Substitutions in an antibody Fv against a bacterial nucleotidyltransferase domain

The target was a polymerase beta nucleotidyltransferase domain-containing protein from Actinomycetota, possibly a single domain of the full protein. Its site combined leucine-rich helices and strands with neighbouring loops and several charged side chains.

Target sequence: MTGVEPDLDPVFAAHDVAVAYLFGSRADGTARPDSDHDVAVLFAGAPSPVATELLAGDLAALLGTGVDVVDLARAGLELRGRVAESGRLLYSADEVARVRFEVDARMRWIEFRPVLEETTRSFLARVAREGLR

Starting antibody Fv: VH: EVQLVESGGGLVQPGGSLKLSCAASGFTFSSDVMNWVRQAPGKGLEWVARILNEQFNYDTYYADSVKDRFTISRDDSKNTAYLQMNNLKTEDTAVYYCARPTFSDGVVQFYWGQGTLVTVSS VL: QTVVTQEPSLTVSPGGTVTLTCGSSTGAVTTGHHPNWVQQKPGQAPRGLIGSTSNRLSGTPARFSGSLLGGKAALTLSGVQPEDEAEYYCLLNYFGDIVFGGGTKLTVL

Predicted structure:
Amino acid sequence: MTGVEPDLDPVFAAHDVAVAYLFGSRADGTARPDSDHDVAVLFAGAPSPVATELLAGDLAALLGTGVDVVDLARAGLELRGRVAESGRLLYSADEVARVRFEVDARMRWIEFRPVLEETTRSFLARVAREGLR
Amino acid sequence: EVQLVESGGGLVQPGGSLKLSCAASGFTFSSDVMNWVRQAPGKGLEWVARILNEQFNYDTYYADSVKDRFTISRDDSKNTAYLQMNNLKTEDTAVYYCARPTFSDGVVQFYWGQGTLVTVSS
Amino acid sequence: QTVVTQEPSLTVSPGGTVTLTCGSSTGAVTTGHHPNWVQQKPGQAPRGLIGSTSNRLSGTPARFSGSLLGGKAALTLSGVQPEDEAEYYCLLNYFGDIVFGGGTKLTVL
Repeated sequence: MTGVEPDLDPVFAAHDVAVAYLFGSRADGTARPDSDHDVAVLFAGAPSPVATELLAGDLAALLGTGVDVVDLARAGLELRGRVAESGRLLYSADEVARVRFEVDARMRWIEFRPVLEETTRSFLARVAREGLR
Repeated sequence: EVQLVESGGGLVQPGGSLKLSCAASGFTFSSDVMNWVRQAPGKGLEWVARILNEQFNYDTYYADSVKDRFTISRDDSKNTAYLQMNNLKTEDTAVYYCARPTFSDGVVQFYWGQGTLVTVSS
Repeated sequence: QTVVTQEPSLTVSPGGTVTLTCGSSTGAVTTGHHPNWVQQKPGQAPRGLIGSTSNRLSGTPARFSGSLLGGKAALTLSGVQPEDEAEYYCLLNYFGDIVFGGGTKLTVL
């Protein structure tokens, strides 16, 4: 029985968020903000130009720490793929949108994996020598 | 009904240690961000520490005045937040409140416990 | 470091009107700072009155109203009652930092 609702859901609902993920600033090749918390979102509709800033402000007010918000509809292929692959789901109000995003982002990421296979092999070889930490 | 009940306060000498508890009920504790706020006698409110929920890796934050001496923690299975206070000083004398922020219909507000008194005196 | 400033004390007659203000050292107070107003009576825990600028919280009498005035958060009490004698704290959320004002002691005479 899962009658428990996360406290962040009202913030995402108030901003017309369809899906939200927490993702790490330490992703391969991704520039990191100074914030400890990166949140990636899909908006349900056409967001205003300041939508991510307003959402970040409300999340920061509730969490009491800095938050950076990224709009996945405007994110690059690699970030979308990594969020779909390893992001932590925070919120979903539209499961069709969530599945569609994750499938599309992973499929496009797989399409470009041959370009990154050399880098991946180098990484895996290093992990095999040094251990996964 | 939302309730936050602090306990563990008392009289302690400078340099001593004390551990406060904040027992929570009437809401989903594991999803909440928990704060400690203190009030010295005759003074205003001062934020002390914050701990985030599991979705945010239980990250912790401290006021400069208590950093390295106080440790906030939580046990979600007991619906309880804690404040371990070490190397206590007379200026740490205060009523300690736990407080939780909420968001509803665009409104940010805080719910407060009743407080527990810590007195640091020779 | 951000300083949040309130009038140290104010006096008002029963039935009168008084406005408490809450200013920030960094500039104008906006709705993005989510100003909160908290009432505290002697020997009691703080009690929320107003959330996010103007929203009366559950149990807050209609004589309390919140607003932004002249770049500050404001709490206006109209038709003040003797039981409104208390300390009033504002709290601003400055980009993830929660900062309390020094408090206003309201005396009802």

Nothing here was measured at the bench: both the structures and the changes in binding were computed. Residues are numbered sequentially along each chain, not by an antibody scheme, and the binder's are marked VH or VL. Each mutant was built on the best design so far, the incumbent, and compared with it.

The first mutant, VL H34Y, was predicted to bind more weakly than the starting design. In CDR-L1, VL His34 had hydrogen-bonded to the target's Asp58 and rested against Ala61 on the same helix. Tyrosine is longer and may have been unable to offer its hydroxyl at the same spot, though the mutant gave no reliable pose in which to check.

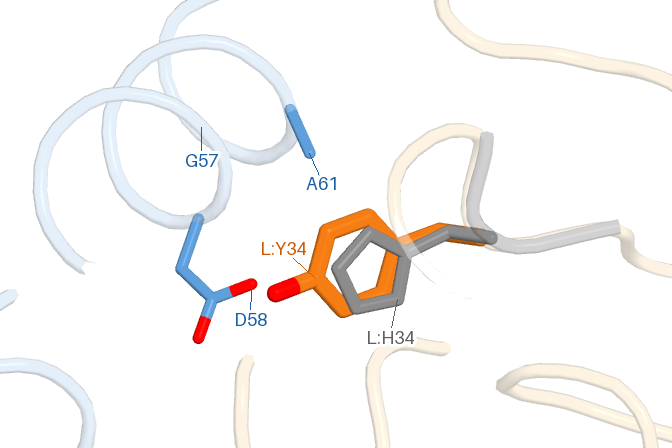
VL H34Y laid onto the incumbent's pose, with the old side chain gray, the new one orange, and target Gly57, Asp58 and Ala61 blue. In every panel, a dashed line is a polar contact in that particular model; the text counts only contacts that most of the models share.

With VH R50G, predicted affinity decreased sharply. VH Arg50 in CDR-H2 had lain against the target's loop residue Gly64 and hydrogen-bonded to its backbone. Glycine has no side chain to do either job, which probably explained the loss, and the mutant could not be placed on the target with confidence.

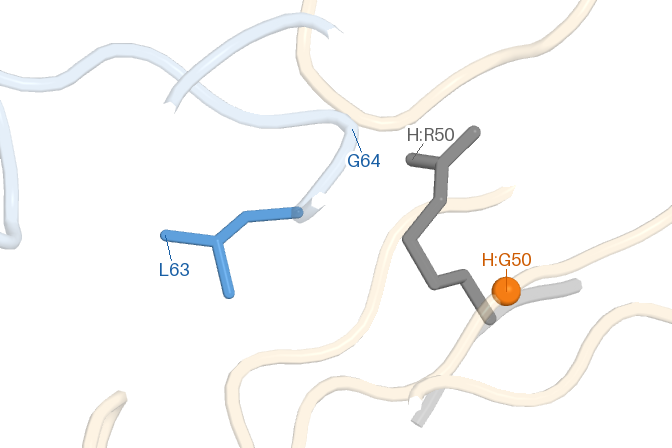
VH R50G laid onto the incumbent's pose, beside target Leu63 and Gly64.

VH F56S was expected to be a much weaker binder. The ring of VH Phe56, also in CDR-H2, had sat among the target's Leu8, Leu22, His37, Leu63 and Leu90, a largely hydrophobic pocket where helices met strands. The mutant's binding mode was uncertain, but a small, polar serine would presumably have left that pocket unfilled.

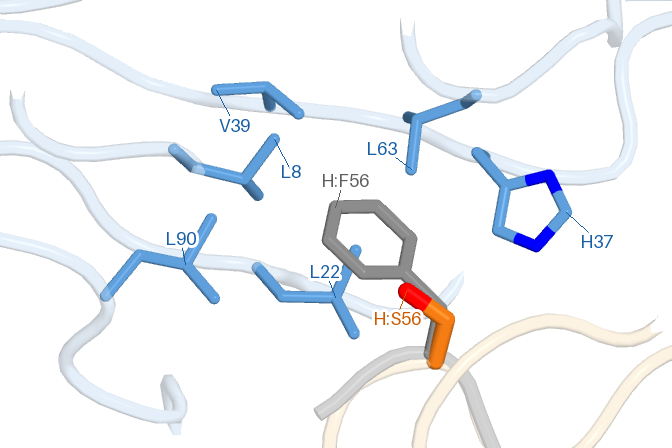
VH F56S overlaid on the incumbent's pose, among target Leu8, Leu22, His37, Leu63 and Leu90.

The CDR-H1 substitution VH S31K left predicted affinity about the same and was not kept. VH Ser31 had touched the target's Asp7, and lysine preserved that contact while adding a salt bridge to it. Surface salt bridges often gain little, because both charges give up water and a flexible side chain loses freedom, and that may have applied here.

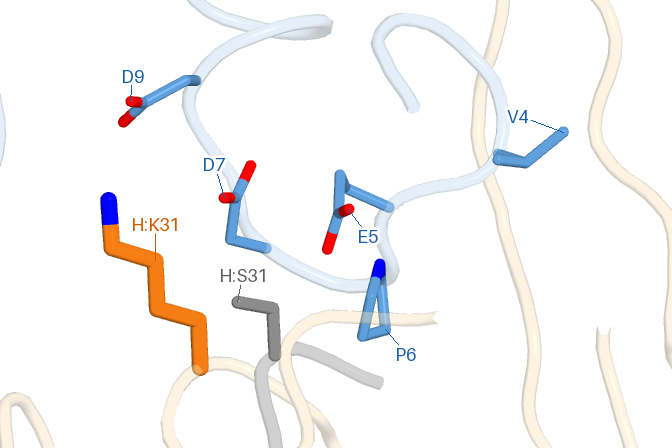
VH S31K beside target Val4, Glu5, Pro6, Asp7 and Asp9.

VH Q55F was predicted to bind about as tightly as the incumbent, which stayed in place. VH Gln55 had contacted the target's Leu90 and used its own backbone to hydrogen-bond to Arg88. Phenylalanine kept both interactions and spread over target Val4, Glu5, Leu22, Arg88 and Leu89. However, VH Phe56 lost touch with Leu90, and the hydrogen bonds from VH Asn57 to target Arg88 and from VH Asp59 to target His37 disappeared. The gains and losses plausibly cancelled.

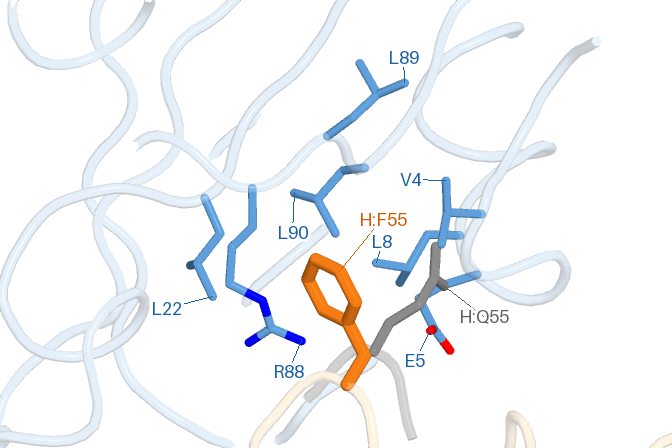
VH Q55F with target Val4, Glu5, Leu22, Arg88, Leu89 and Leu90.

Predicted affinity decreased with VL N93I. In CDR-L3, VL Asn93 had sat against the target's Ala61 and hydrogen-bonded to its backbone. Isoleucine is a branched hydrocarbon that cannot supply such a bond. That was a likely cause, although no dependable pose emerged to confirm it.

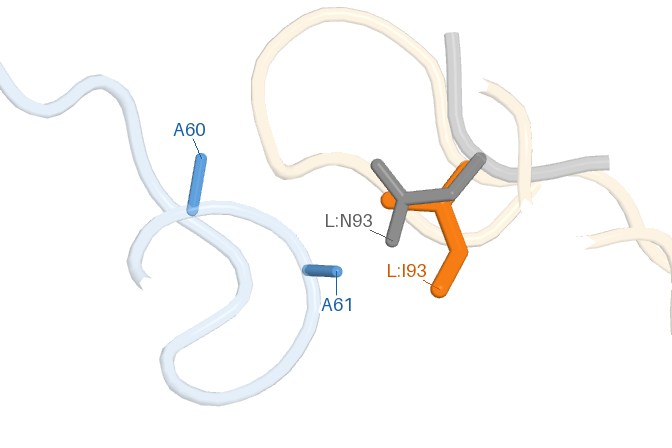
VL N93I next to target Ala60 and Ala61.

VH D32E made no appreciable difference to predicted binding and was set aside. VH Asp32 in CDR-H1 had placed its negative charge close to that of the target's Asp7. The longer glutamate came into contact with Asp7 but carried the same charge, so any repulsion presumably remained.

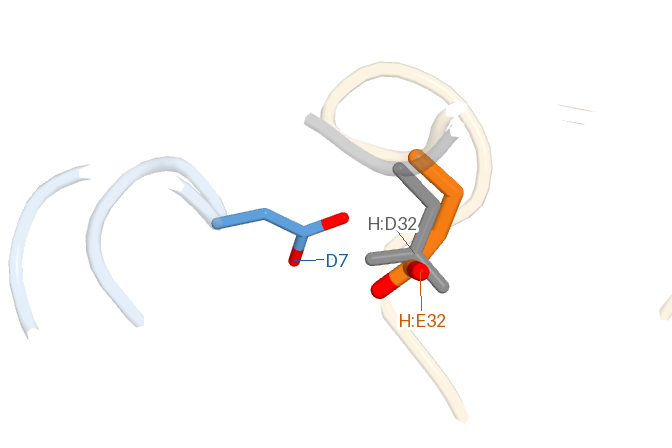
VH D32E next to target Asp7.

The VH F56W mutant was predicted to bind far more weakly. Tryptophan preserved the aromatic character of VH Phe56, yet it yielded no trustworthy arrangement in the target's leucine-lined pocket. Taken with the serine result, this suggested a pocket selective for size and shape, which a phenyl ring filled and a bulkier indole overcrowded.

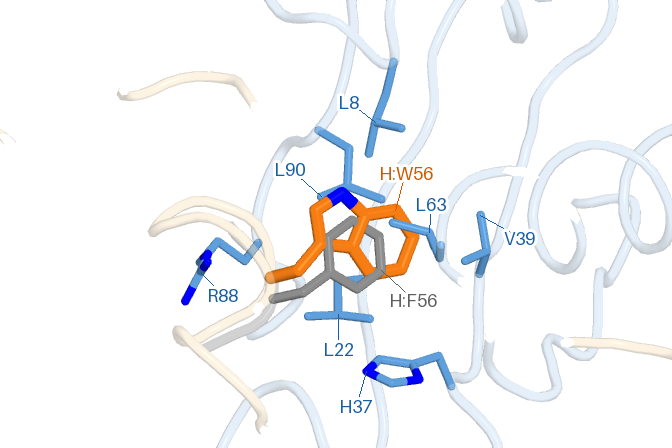
VH F56W among target Leu8, Leu22, His37, Leu63, Arg88 and Leu90.

VH R50L brought a large decrease in predicted affinity. Unlike glycine, leucine offered some bulk in place of VH Arg50, but it too lacked a side-chain donor for the backbone of target Gly64, and the pose was again uncertain. Both results pointed to a need for arginine's reach and polar tip.

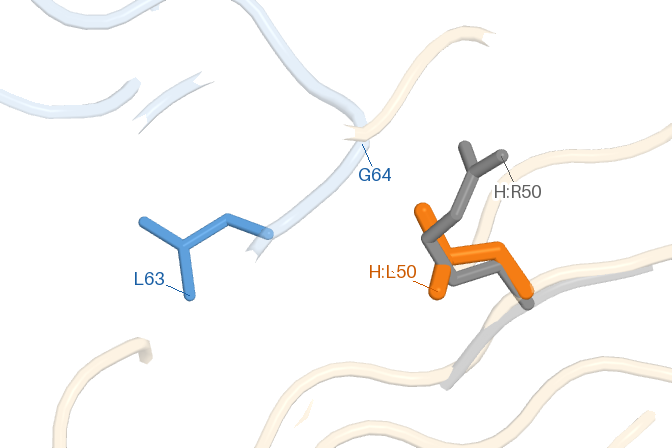
VH R50L superimposed on the incumbent's pose, near target Leu63 and Gly64.

VH N53W was expected to be a stronger binder, and it replaced the starting design as the incumbent. VH Asn53 in CDR-H2 had made no consistent contact, whereas tryptophan lay against the target's Asp7, Leu8 and Leu63. Those leucines also bordered VH Phe56, so the new ring probably helped by covering more of the same hydrophobic patch.

The surroundings shifted too. VH Ser31 gained a backbone-to-backbone hydrogen bond with target Asp7, VH Asp32 came into contact with that residue, and VH Gln55 bonded to the backbone of target Leu89. In exchange, VH Val33 lost its packing against target Leu63, and VH Asp59 its hydrogen bond to target His37.

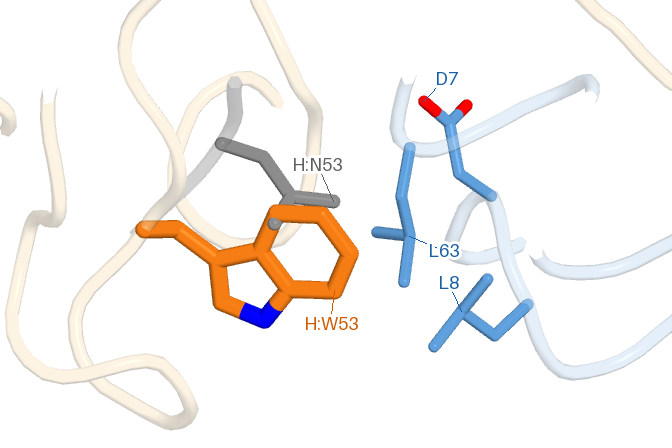
VH N53W with target Asp7, Leu8 and Leu63.

On this new background, VH D59N was predicted to bind much more weakly. In the incumbent, VH Asp59 of CDR-H2 formed a salt bridge with the target's Arg26. Asparagine has nearly the same shape but no charge, so the charge appeared to be what mattered, though the mutant's own contacts could not be assigned reliably.

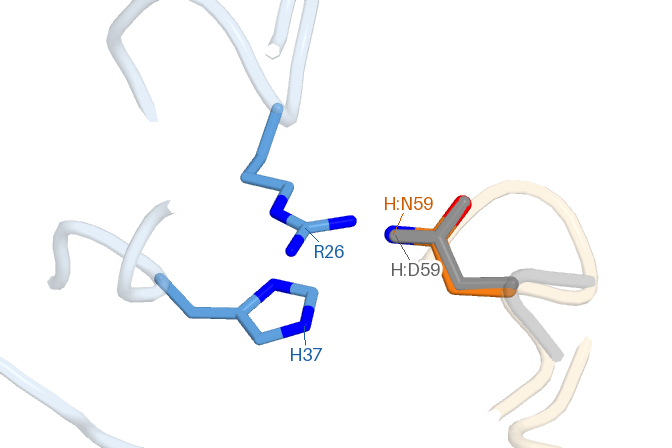
VH D59N laid onto the incumbent's pose, with target Arg26 and His37.

In CDR-H3, VH T102W decreased predicted affinity. VH Thr102 had only grazed the target's Leu62, and the much larger tryptophan did no more than that. The extra bulk found no new surface to cover, but the contacts did not explain why it did harm.

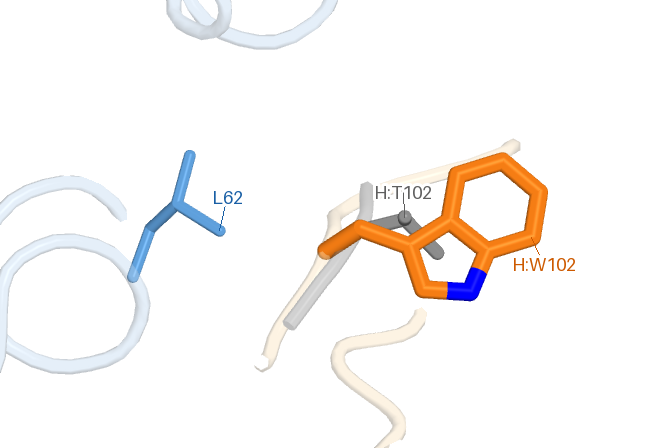
VH T102W near target Leu62.

With VH D32S, predicted affinity increased greatly, and this mutant, which also carried VH N53W, became the incumbent. VH Asp32 had held a negative charge against the target's Asp7, whereas the neutral serine hydrogen-bonded to it. The likely benefit was the exchange of a repulsion for an attraction. That reading also fit the earlier glutamate mutant, which had kept the charge and changed little.

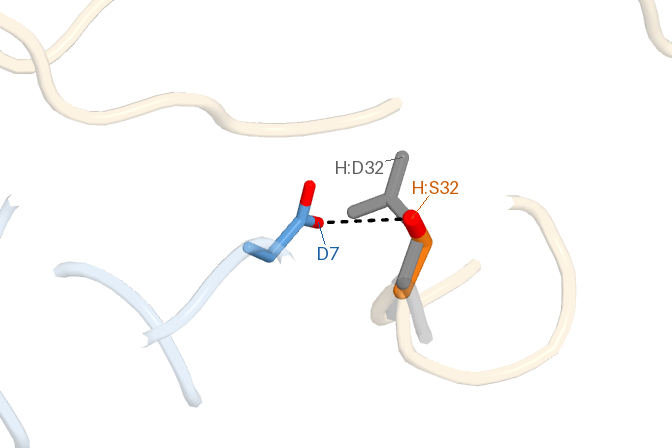
VH D32S next to target Asp7.

The neighbouring substitution, VH V33N, was expected to make a far weaker binder. VH Val33 had only brushed the target's Asp7, Leu62 and Leu63. Asparagine gained a hydrogen bond to the backbone of Leu62, but the framework residue VH Tyr61 lost its bond to target Thr65. That loss, along with the cost of placing a polar amide beside leucines, may have outweighed the new bond.

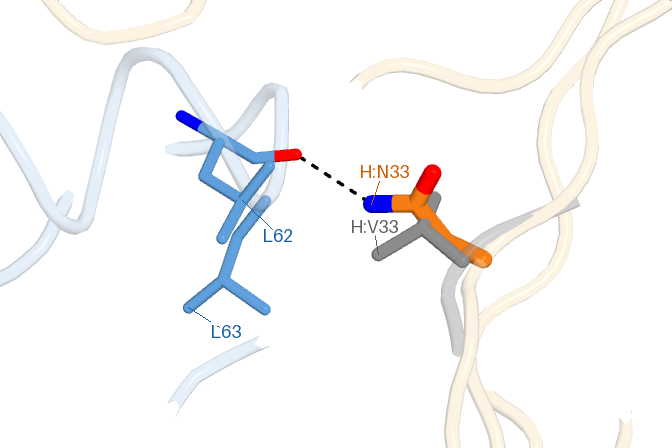
VH V33N beside target Leu62 and Leu63.

Predicted affinity decreased steeply for VL N93F. Like isoleucine before it, phenylalanine could not reproduce the hydrogen bond from VL Asn93 to the backbone of target Ala61, and its ring may also have crowded the helix. No convincing pose was found, but both mutants suggested that this position suited a compact polar residue.

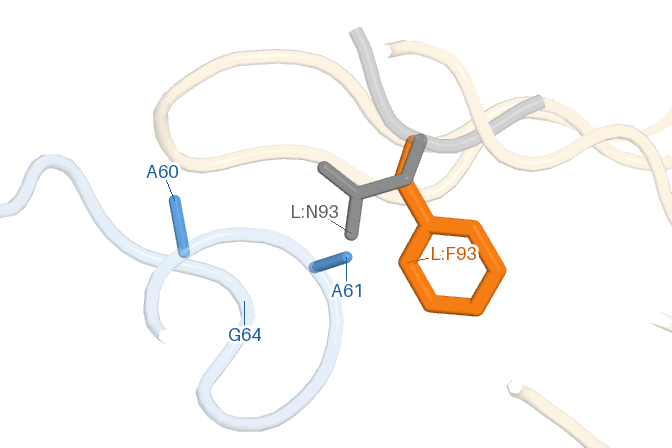
VL N93F overlaid on the incumbent's pose, near target Ala60, Ala61 and Gly64.

VL G96H was predicted to bind far more weakly than the incumbent. VL Gly96 in CDR-L3 had made a backbone-to-backbone hydrogen bond with the target's Thr65. Glycine allows close approach and backbone angles that other residues resist, so histidine may have obstructed or reshaped the loop. The mutant's placement was too uncertain to tell which.

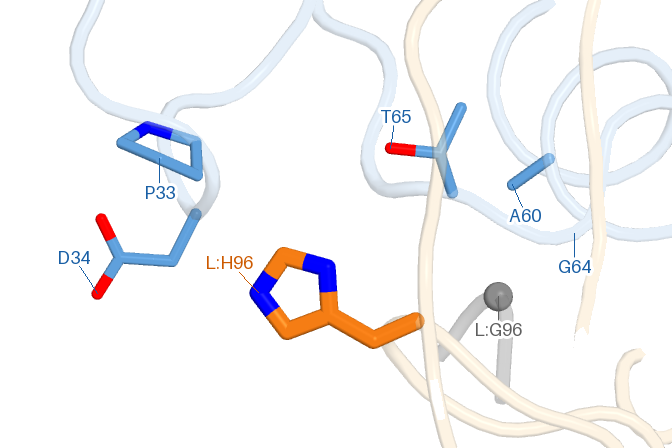
VL G96H laid onto the incumbent's pose, with target Pro33, Asp34, Ala60, Gly64 and Thr65.

The best design of the series carried VH N53W and VH D32S, with VL unchanged. It was predicted to bind much more tightly than the starting Fv, and its modelled interface was of moderate confidence.

Final sequence: VH: EVQLVESGGGLVQPGGSLKLSCAASGFTFSSSVMNWVRQAPGKGLEWVARILWEQFNYDTYYADSVKDRFTISRDDSKNTAYLQMNNLKTEDTAVYYCARPTFSDGVVQFYWGQGTLVTVSS VL: QTVVTQEPSLTVSPGGTVTLTCGSSTGAVTTGHHPNWVQQKPGQAPRGLIGSTSNRLSGTPARFSGSLLGGKAALTLSGVQPEDEAEYYCLLNYFGDIVFGGGTKLTVL

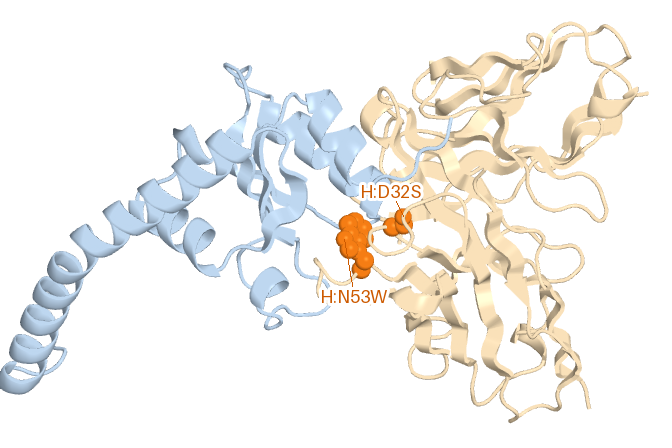
The whole final complex, with the target pale blue, the binder pale orange and the side chains that differ from the start as orange spheres.

Overall, the predictions favored a binder that covered the target's leucines with well-fitted aromatic rings. That meant phenylalanine at VH 56, in the pocket formed by target Leu8, Leu22, His37, Leu63 and Leu90, and tryptophan at VH 53 alongside it. In CDR-H3, VH Pro101 and VH Phe103 extended the packing over target Leu62, with the latter also reaching Pro10, Val11 and Ala14, although neither position was varied.

Around that core, the predictions favored complementary charges and hydrogen bonds. Target Asp7 was best met by a small neutral donor at VH 32, and it also formed a salt bridge with VH Arg100 in the final model. Target Arg26 called for an acid at VH 59. The target's backbone from Ala61 to Thr65 was best served by arginine at VH 50, asparagine at VL 93 and glycine at VL 96, while histidine at VL 34 suited target Asp58.

The choices to avoid, by the same predictions, were an acid at VH 32, a polar amide in place of VH Val33, a much smaller or larger residue at VH 56, hydrophobic replacements for the side chains bonded to the target's backbone, and added bulk at VL 34, VL 96 or VH 102. Extra contacts alone, as at VH 31 and VH 55, were not enough to increase predicted affinity.